The target is a DUF1801 domain-containing protein from a Chloroflexia bacterium.

Target sequence: MVLPARQPTDLGAVFAAYRPILEPYIARMTVIQDNERGLYLNTRSVMKNRQPLFFASIAINKNYVSFHLFPVYMYPDLLDGFEDLAKRMQGASCFNFRKVDPDQVEGMRALVAAGYRRLETEGDIASDGGQPRQSETSGPSGP

Starting minibinder: QRRYADMSDEEREELIEAMNAFFQEQQRFLIRLREGNEEGEAAFEEFDKRMRAFEELLAALAQ

Co-folded model of the target and the binder:
């Protein structure tokens, strides 16, 4: 007898829950990977060393889903007001998830939006002028 | 976090470029493993070792 709450960890379902956070950005990014195992996005800008500027990735690893958001590494103050997420960082800009927590999904969504806007404000990427949906950003992520 | 904020502008730029290069190399590494038809678990273990080595190097450079 298998208890319903004891289902094996399903990292595919975790990935599917977090991937929508990056979907609004795909059209304005360079897609390096987009499959069942991961989504990896570069901006369309290059750094001084001529490498593409990394934006974000979500990938299934052995024991967790990794979510990397490079703007947080460039501008660590983005984490102000995201203390619960900041506790989950591993390494320089990695958030590891083993399950779907709706509050953490919404926190990541807000952090990604703040990171993208910060890249625009700092001139790291060009603003080509997509129209954002009017209610999806619940304002700046900072208090 | 204070350590990053205490770095010079030049040190921060070098670190950011190194981290960006690391993520780009990571992705190229995974693509090559698929082209070489090697198994994913060994590939993730090798990647994990390289990630840890890189983080140790960054920590040493920040001192």
């Amino acid at each position: 007898m298998v208890l319903p709450a004891r289902q094996p960890t399903d990292l595919g379902a975790v990935f599917a829950a977090y991937r929508p956070i990056l979907e609004p950005y795909i059209a304005r990014m360079t897609v390096i990977q987009d499959n069942e195992r991961g989504l990896y996005l570069n901006t369309r800008s290059v750094m001084k060393n001529r490498q593409p500027l990394f934006f974000a990735s979500i990938a299934i690893n052995k024991n967790y889903v990794s979510f990397h958001l490079f703007p947080v590494y460039m501008y660590p103050d983005l984490l102000d007001g995201f203390e619960d997420l900041a506790k989950r960082m591993q390494g320089a800009s990695c958030f590891n998830f083993r399950k779907v927590d709706p509050d953490q999904v919404e926190g990541m969504r807000a952090l990604v939006a703040a990171g993208y806007r910060r890249l625009e404000t700092e001139g790291d990427i060009a603003s080509d002028g997509g129209q954002p949906r009017q209610s999806e950003t619940s304002g700046p992520s900072g208090p | 976090q204070r350590r990053y904020a205490d770095m010079s502008d030049e040190e921060r730029e070098e670190l950011i470029e190194a981290m960006n290069a690391f993520f780009q190399e990571q992705q190229r590494f995974l693509i090559r493993l698929r082209e070489g038809n090697e198994e994913g678990e060994a590939a993730f273990e090798e990647f994990d070792k390289r990630m840890r080595a890189f983080e140790e190097l960054l920590a040493a450079l920040a001192q």

Binding was never measured, and all structures and outcomes described here are computed predictions.

## Variant 1

With Leu15Arg/Phe23Ile/Gln24Tyr in place, the binder is predicted to greatly underperform the running best, here the starting design. No reliable pose emerges. In the first helix, binder Phe23 originally packs against target Phe54, His68 and Phe70, while binder Gln24 hydrogen-bonds to target Tyr40, Asn42 and the Pro52 backbone. Losing an aromatic ring and a versatile amide could both be costly, though their effects cannot be separated from that of Arg15.

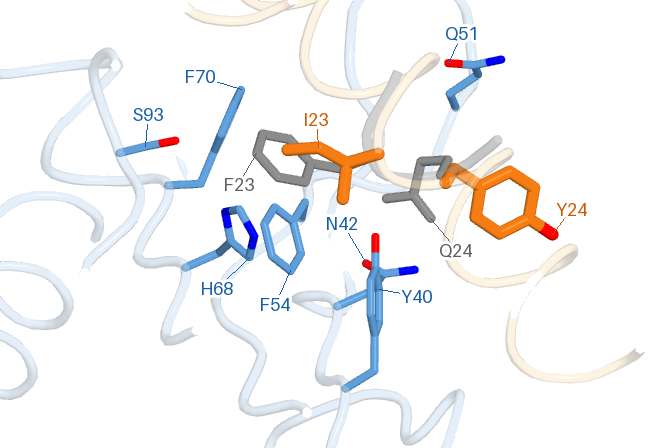
Phe23Ile/Gln24Tyr near target Tyr40, Asn42, Phe54 and Phe70, with old side chains gray, new ones orange and target residues blue. These views use one predicted model apiece and draw its polar contacts as dashes; the discussion ignores those that don't recur across predictions.

## Variant 2

Leu15Ile is a probable impairment to binding. Binder Leu15 has no persistent target contact, so the interface does not explain why the pose becomes uncertain. The β-branched isoleucine may suit the first helix less well.

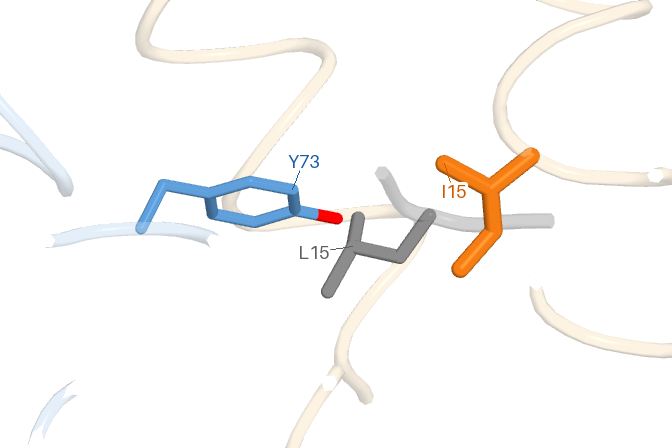
Leu15Ile near target Tyr73.

## Variant 3

Predicted binding with Gln26Ile worsens sharply, and the model cannot place the binder reliably. Binder Gln26, also in the first helix, makes no lasting target contact, so any cause is presumably indirect.

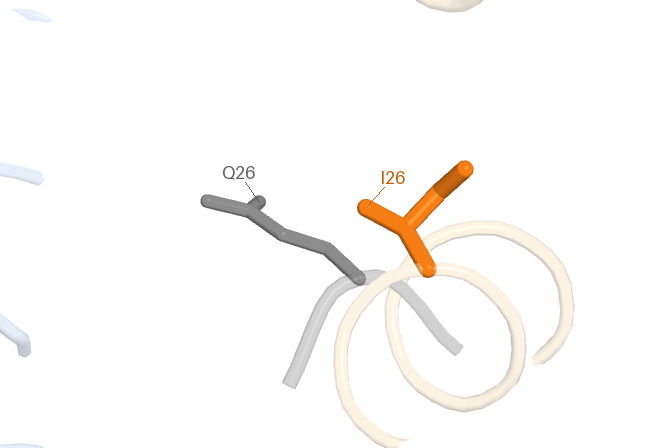
Gln26Ile overlaid on the earlier pose, with no target residue close enough to draw.

## Variant 4

For the binder carrying Asn20His/Gln27Ile/Arg34Glu, modelled association is strongly disfavored relative to the running best. The pose is unresolved. Binder Asn20 hydrogen-bonds to target Gln51 and the backbone of Pro52 and Phe54, an arrangement a bulkier ring may not reproduce. Isoleucine cannot keep the bond from binder Gln27 to target Gln33. Glu34 should relieve repulsion from target Arg37, but any benefit is masked.

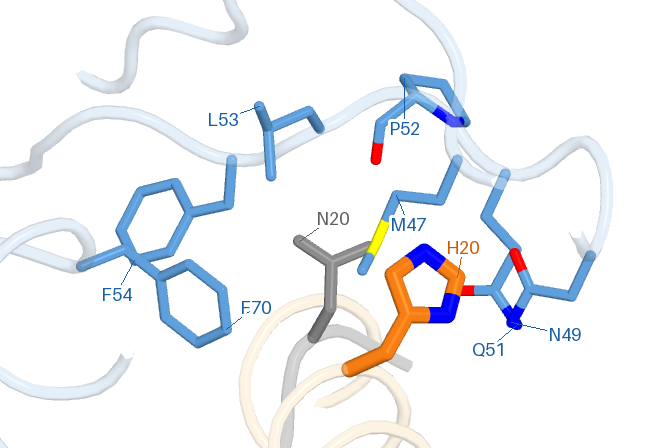
Asn20His overlaid on the earlier pose, near target Met47, Gln51, Pro52 and Phe54.

## Variant 5

With Tyr4Met/Gln24Tyr in place, predicted binding falls steeply, leaving no dependable pose. Binder Tyr4, in the N-terminal loop, packs on target Pro76 and hydrogen-bonds to the Tyr73 backbone; methionine has neither its ring nor its hydroxyl. Tyr24 appears in a second large loss, which casts suspicion on it without isolating it.

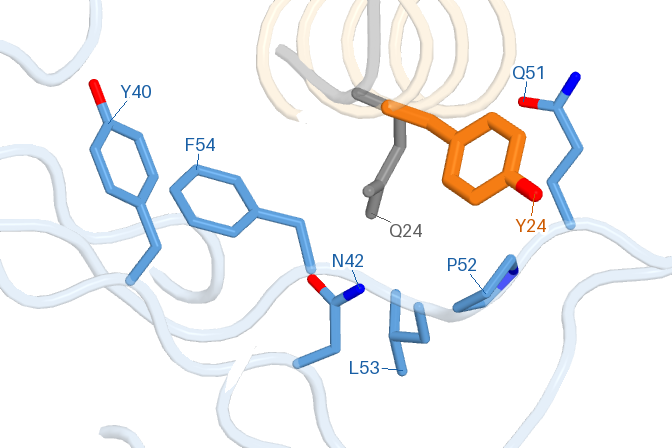
Gln24Tyr near target Tyr40, Asn42 and Pro52.

## Variant 6

Built from the running best, the Tyr4Phe/Ile16Ser variant is expected to be much the weaker binder. Its placement is uncertain. Phe4 lacks the hydroxyl that could bond to target Tyr73, and a small polar serine is probably a poor substitute for binder Ile16 against the hydrophobic target residues Phe70 and Met74.

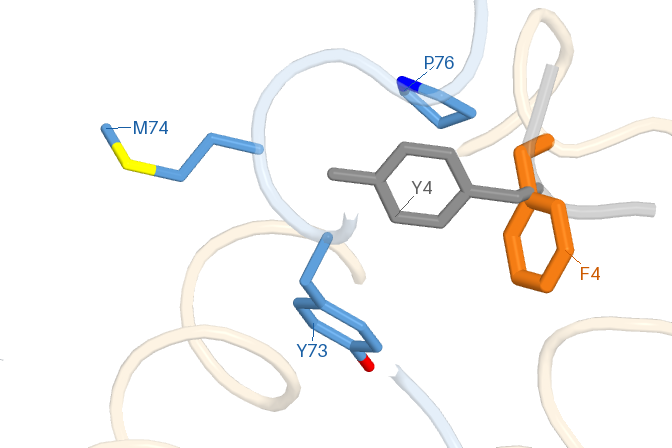
Tyr4Phe overlaid on the earlier pose, near target Tyr73, Met74 and Pro76.

## Variant 7

With Leu15Gln/Ala21Ile/Arg34Gln in place, the binder is predicted to outperform the running best, and all three substitutions are carried forward. Binder Arg34 sat close to the like charge of target Arg37. Neutral Gln34 instead packs against that residue and hydrogen-bonds to target Gln33 and the backbone of Arg37 and Ile60. Binder Ile21 packs on target Gln51, replacing a backbone hydrogen bond from Ala21, while Gln15 makes no stable contact. Binder Arg12 and Glu17 also gain bonds to the target backbone at Met74 and Asn49. Relief of repulsion is a plausible contributor, but credit cannot be assigned.

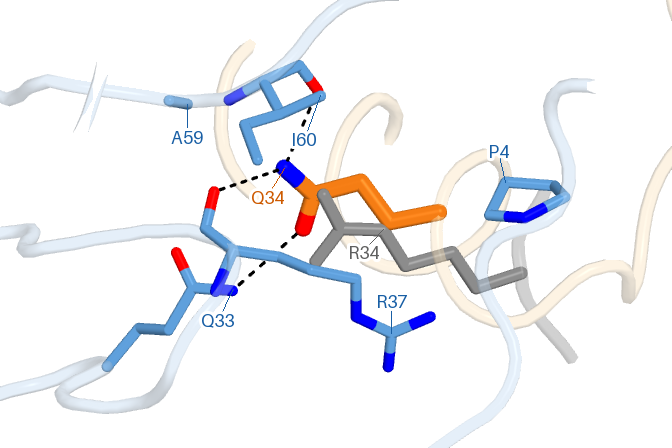
Arg34Gln, with the old binder overlaid on the new pose, near target Gln33, Arg37 and Ile60.

## Variant 8

Gln27Asn/Asp48Glu is a probable wash for binding and is not adopted. Binder Asn27 packs on target Tyr40 and bonds to Ser57, as Gln27 does in the running best, so the shorter amide seems sufficient. In the second helix, binder Glu48 trades the hydrogen bond of Asp48 to target Tyr64 for packing.

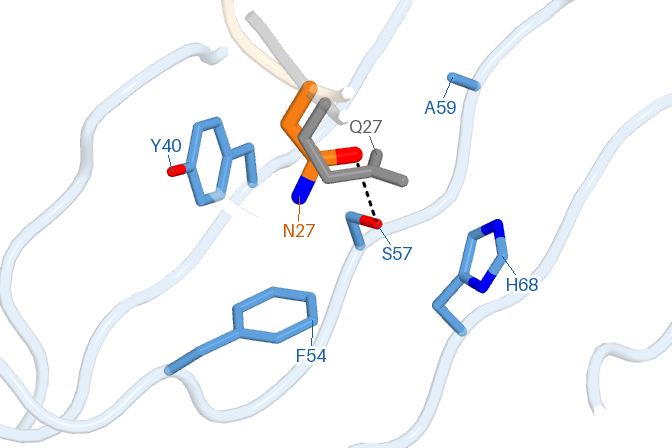
Gln27Asn near target Tyr40 and Ser57.

## Variant 9

Modelled binding with Gly36Trp worsens. Neither residue engages the target consistently from this binder loop. Binder Phe44 loses its packing on target Asn61, although Gln24 gains contact with target Phe54. The turn between the helices may need glycine's flexibility.

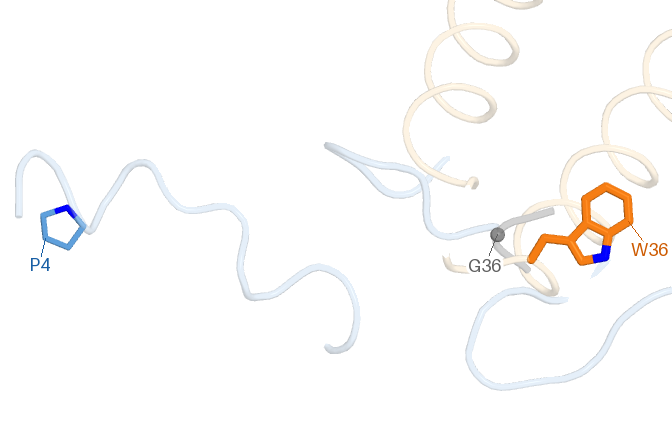
Gly36Trp near target Pro4.

## Variant 10

For the binder carrying Gln24Asn/Gln27Ser, predicted association is disfavored relative to the running best. Binder Asn24 still bonds to the target Pro52 backbone but no longer to Tyr40 or Asn42. Binder Ser27 keeps the packing on target Tyr40 and loses the bond to Ser57. Both side chains appear too short, and new contacts elsewhere, including a salt bridge from binder Glu41 to target Arg37, do not compensate.

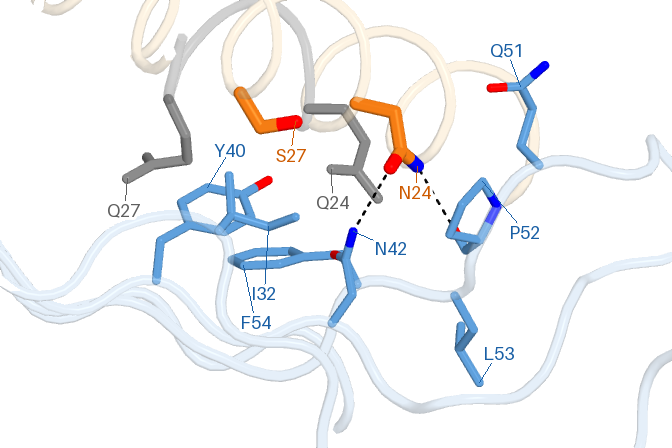
Gln24Asn/Gln27Ser near target Tyr40, Asn42 and Pro52.

## Variant 11

With Phe23Trp/Gln24Thr/Gln34Tyr in place, computed binding falls sharply, and no trustworthy pose remains. Tryptophan may overfill the space binder Phe23 occupies among target Phe54, His68, Phe70 and Tyr73. Thr24 and Tyr34 each replace an amide that hydrogen-bonds to the target, so any of the three could be responsible.

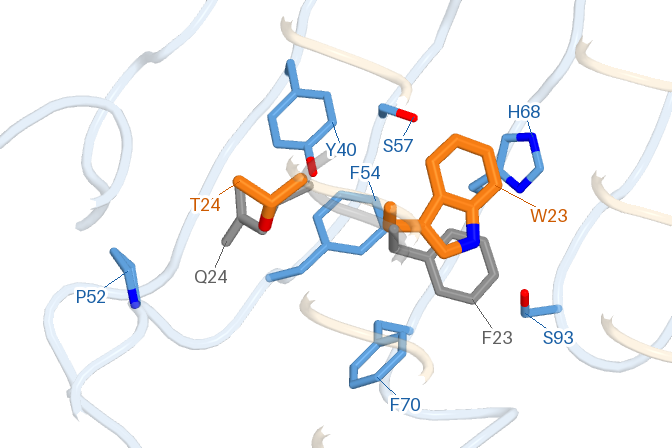
Phe23Trp/Gln24Thr near target Tyr40, Phe54, His68 and Phe70.

## Variant 12

Derived from the running best, the Glu13Asp/Gln24Pro/Gln27Arg variant is predicted to be by far the weaker binder. It has no settled pose. Proline removes the hydrogen-bonding side chain of binder Gln24 and probably distorts the first helix. Binder Asp13 shortens the salt-bridge partner of target Lys48, and Arg27 may crowd target Tyr40 and Ser57.

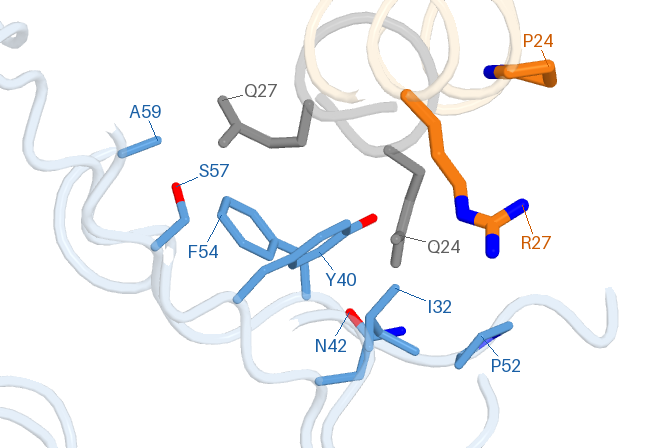
Gln24Pro/Gln27Arg overlaid on the earlier pose, near target Tyr40, Asn42 and Ser57.

## Variant 13

With Glu35Pro/Phe54His in place, the binder is expected to underperform the running best. Neither original residue contacts the target steadily, and binder Pro35 and His54 merely graze target Arg37 and Tyr73, respectively. Binder Glu17 loses its bond to the target Asn49 backbone. The contacts explain little; proline or the more polar ring may disturb the binder's own fold.

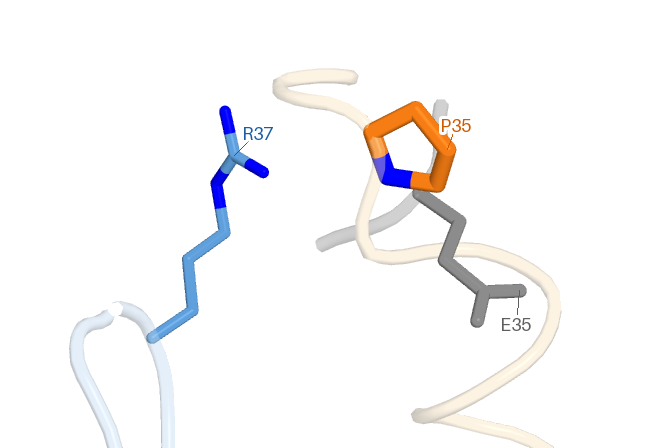
Glu35Pro near target Arg37.

## Variant 14

Met51Lys is a probable improvement in binding and joins the running best. Binder Met51, in the second helix, packed on target His68, whereas Lys51 only brushes Tyr64, Ser66, His68, Cys94 and Asn96. Binder Gln27 now hydrogen-bonds to target His68, and binder Gln15 and Gln24 pack on target Tyr73 and Phe54. Lysine may suit this fairly polar patch better, with the gain arising largely through other residues.

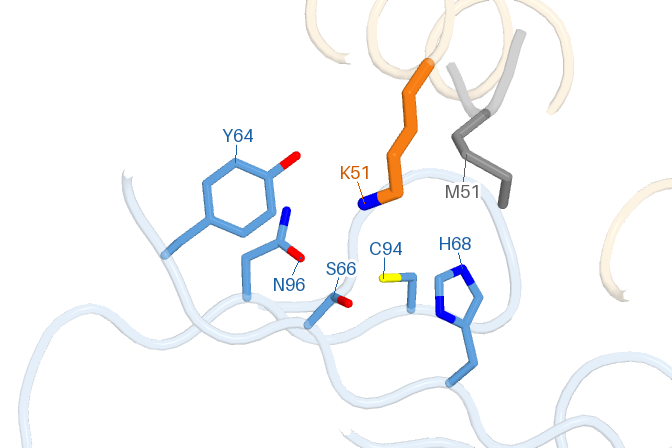
Met51Lys near target Tyr64, Ser66, His68, Cys94 and Asn96.

## Variant 15

Predicted binding with Asn20Ser/Glu45Tyr/Glu55Ala worsens greatly, and the pose becomes unreliable. Serine is probably too short to reproduce the bonds from binder Asn20 to the target backbone at Pro52 and Phe54. Tyr45 also gives up the salt bridge to target Lys62, and Ala55 truncates a side chain that rested on target Gln90 and Gly91.

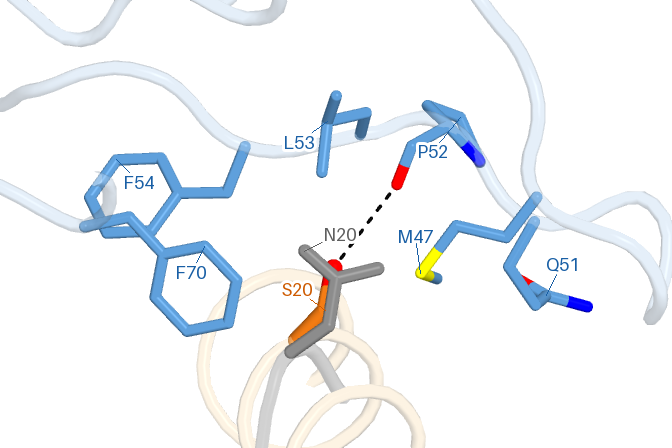
Asn20Ser near target Met47, Pro52, Phe54 and Phe70.

## Variant 16

For the binder carrying Arg3Ala/Glu17Tyr/Asn20Leu, computed association is heavily disfavored relative to the running best. No convincing pose is found. Leucine resembles binder Asn20 in size, but its side chain cannot hydrogen-bond to the target backbone. Tyr17 may also disrupt the contacts of binder Glu17 with target Met47 and Asn49. Binder Arg3 had no regular target partner.

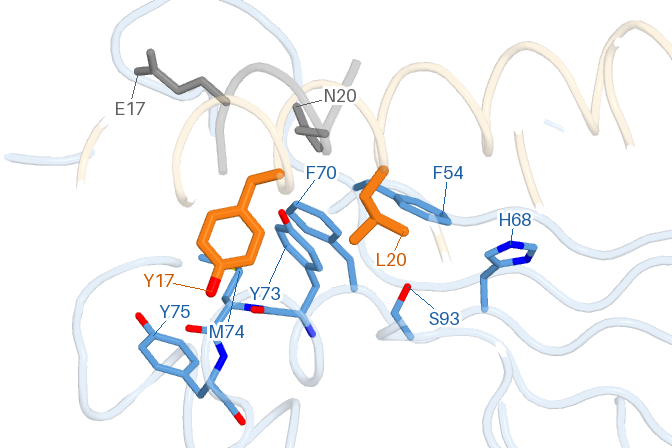
Asn20Leu/Glu17Tyr overlaid on the earlier pose, with target Phe54, His68, Phe70 and Tyr73.

## Variant 17

With Arg2Leu/Ala59Met in place, predicted binding falls. Binder position 2 stays clear of the target. Binder Met59 packs on target Gly91 and Ala92, where alanine only skimmed Gly91, but binder Gln15, Leu30 and Glu45 lose packing on target Tyr73, Asn61 and Lys62. The added bulk may nudge the binder out of position.

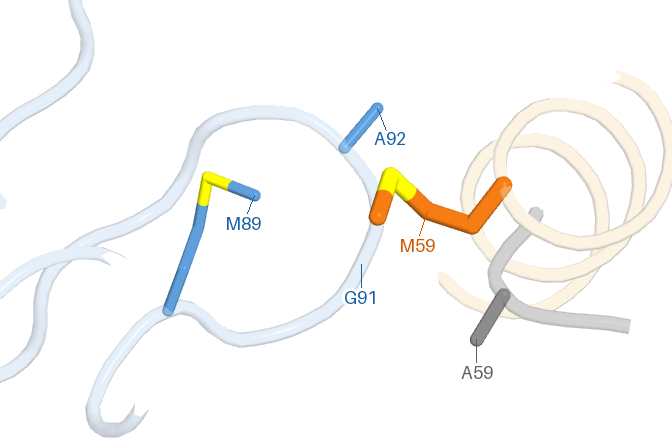
Ala59Met near target Met89, Gly91 and Ala92.

## Variant 18

Built from the running best, the Gln24His/Asp48Glu variant is modelled as the weaker binder. Binder His24 keeps hydrogen bonds to target Tyr40 and the Pro52 backbone but loses Asn42. Binder Glu48 no longer engages target Tyr64, and binder Gln27 switches from target Ser57 to Gln33. Because Asp48Glu was tolerated in variant 8, histidine is the likelier cause, although the background differs.

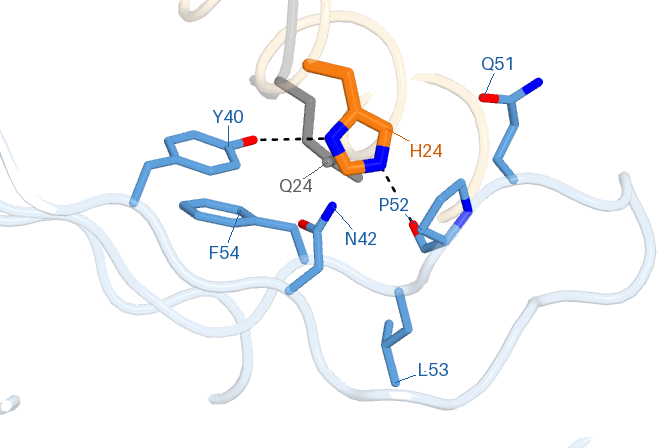
Gln24His near target Tyr40, Asn42, Pro52 and Phe54.

## Variant 19

With Gln27Asn/Phe44Trp in place, the binder is predicted to outperform the running best, and both substitutions are kept. Binder Asn27 retains its packing on target Tyr40 and its bond to Ser57, but loses the bond to His68. Binder Trp44 packs on target Asn61 and Lys62 as phenylalanine did, perhaps covering them more fully. Binder Phe23 and Lys51 gain contacts with target Ser93. The neutral result of variant 8 points toward Trp44 as the source of the gain, but neither substitution is tested alone.

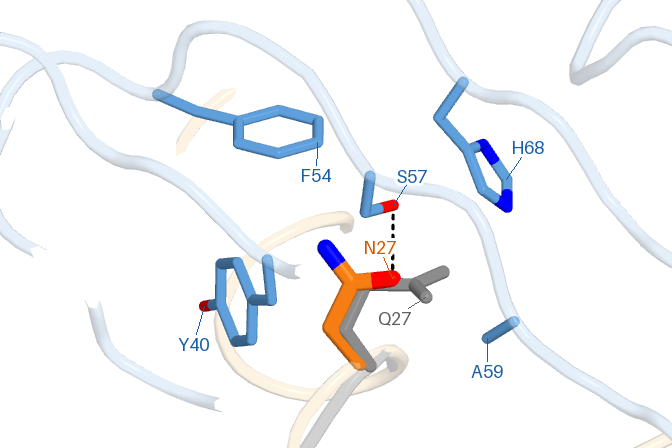
Gln27Asn near target Tyr40, Ser57 and His68.

## Final design

Variant 19 is the best overall, carrying Leu15Gln/Ala21Ile/Gln27Asn/Arg34Gln/Phe44Trp/Met51Lys. It is predicted to bind far better than the starting design, with a confidently modelled interface.

Final sequence: QRRYADMSDEEREEQIEAMNIFFQEQNRFLIRLQEGNEEGEAAWEEFDKRKRAFEELLAALAQ

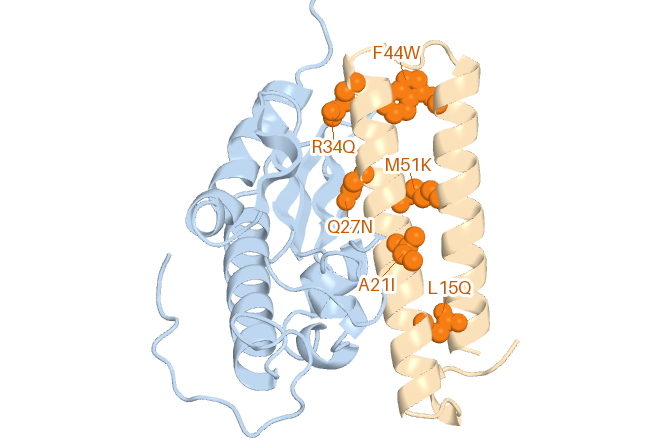
The final complex, with the target pale blue, the binder pale orange and side chains that differ from the start as orange spheres.

## What the predictions favor

The first helix carries most of the interface. The predictions favor hydrophobic Ile16, Met19 and Phe23 on the binder, against the target patch formed by Phe54, Phe70, Tyr73 and Met74. Beside them, they favor amides of the right length: binder Asn20 for the target backbone at Pro52 and Phe54, Gln24 for target Tyr40, Asn42 and Pro52, and Asn27 or Gln27 for target Ser57. Every variant altering binder position 20, 23 or 24 fares worse, though always with other substitutions present. Near target Arg37, neutral Gln34 appears preferable to arginine.

On the binder's second helix, the predictions favor Lys51 over methionine, reaching target Ser93, and probably a large aromatic at position 44 against target Asn61 and Lys62. An acidic binder Glu41 also pairs with that lysine.

The predictions argue against isoleucine at binder position 15 or 26 and tryptophan at 36, even though none of these substitutions replaces a steady target contact. Less certainly, they also disfavor proline in the first helix and added bulk at binder position 59.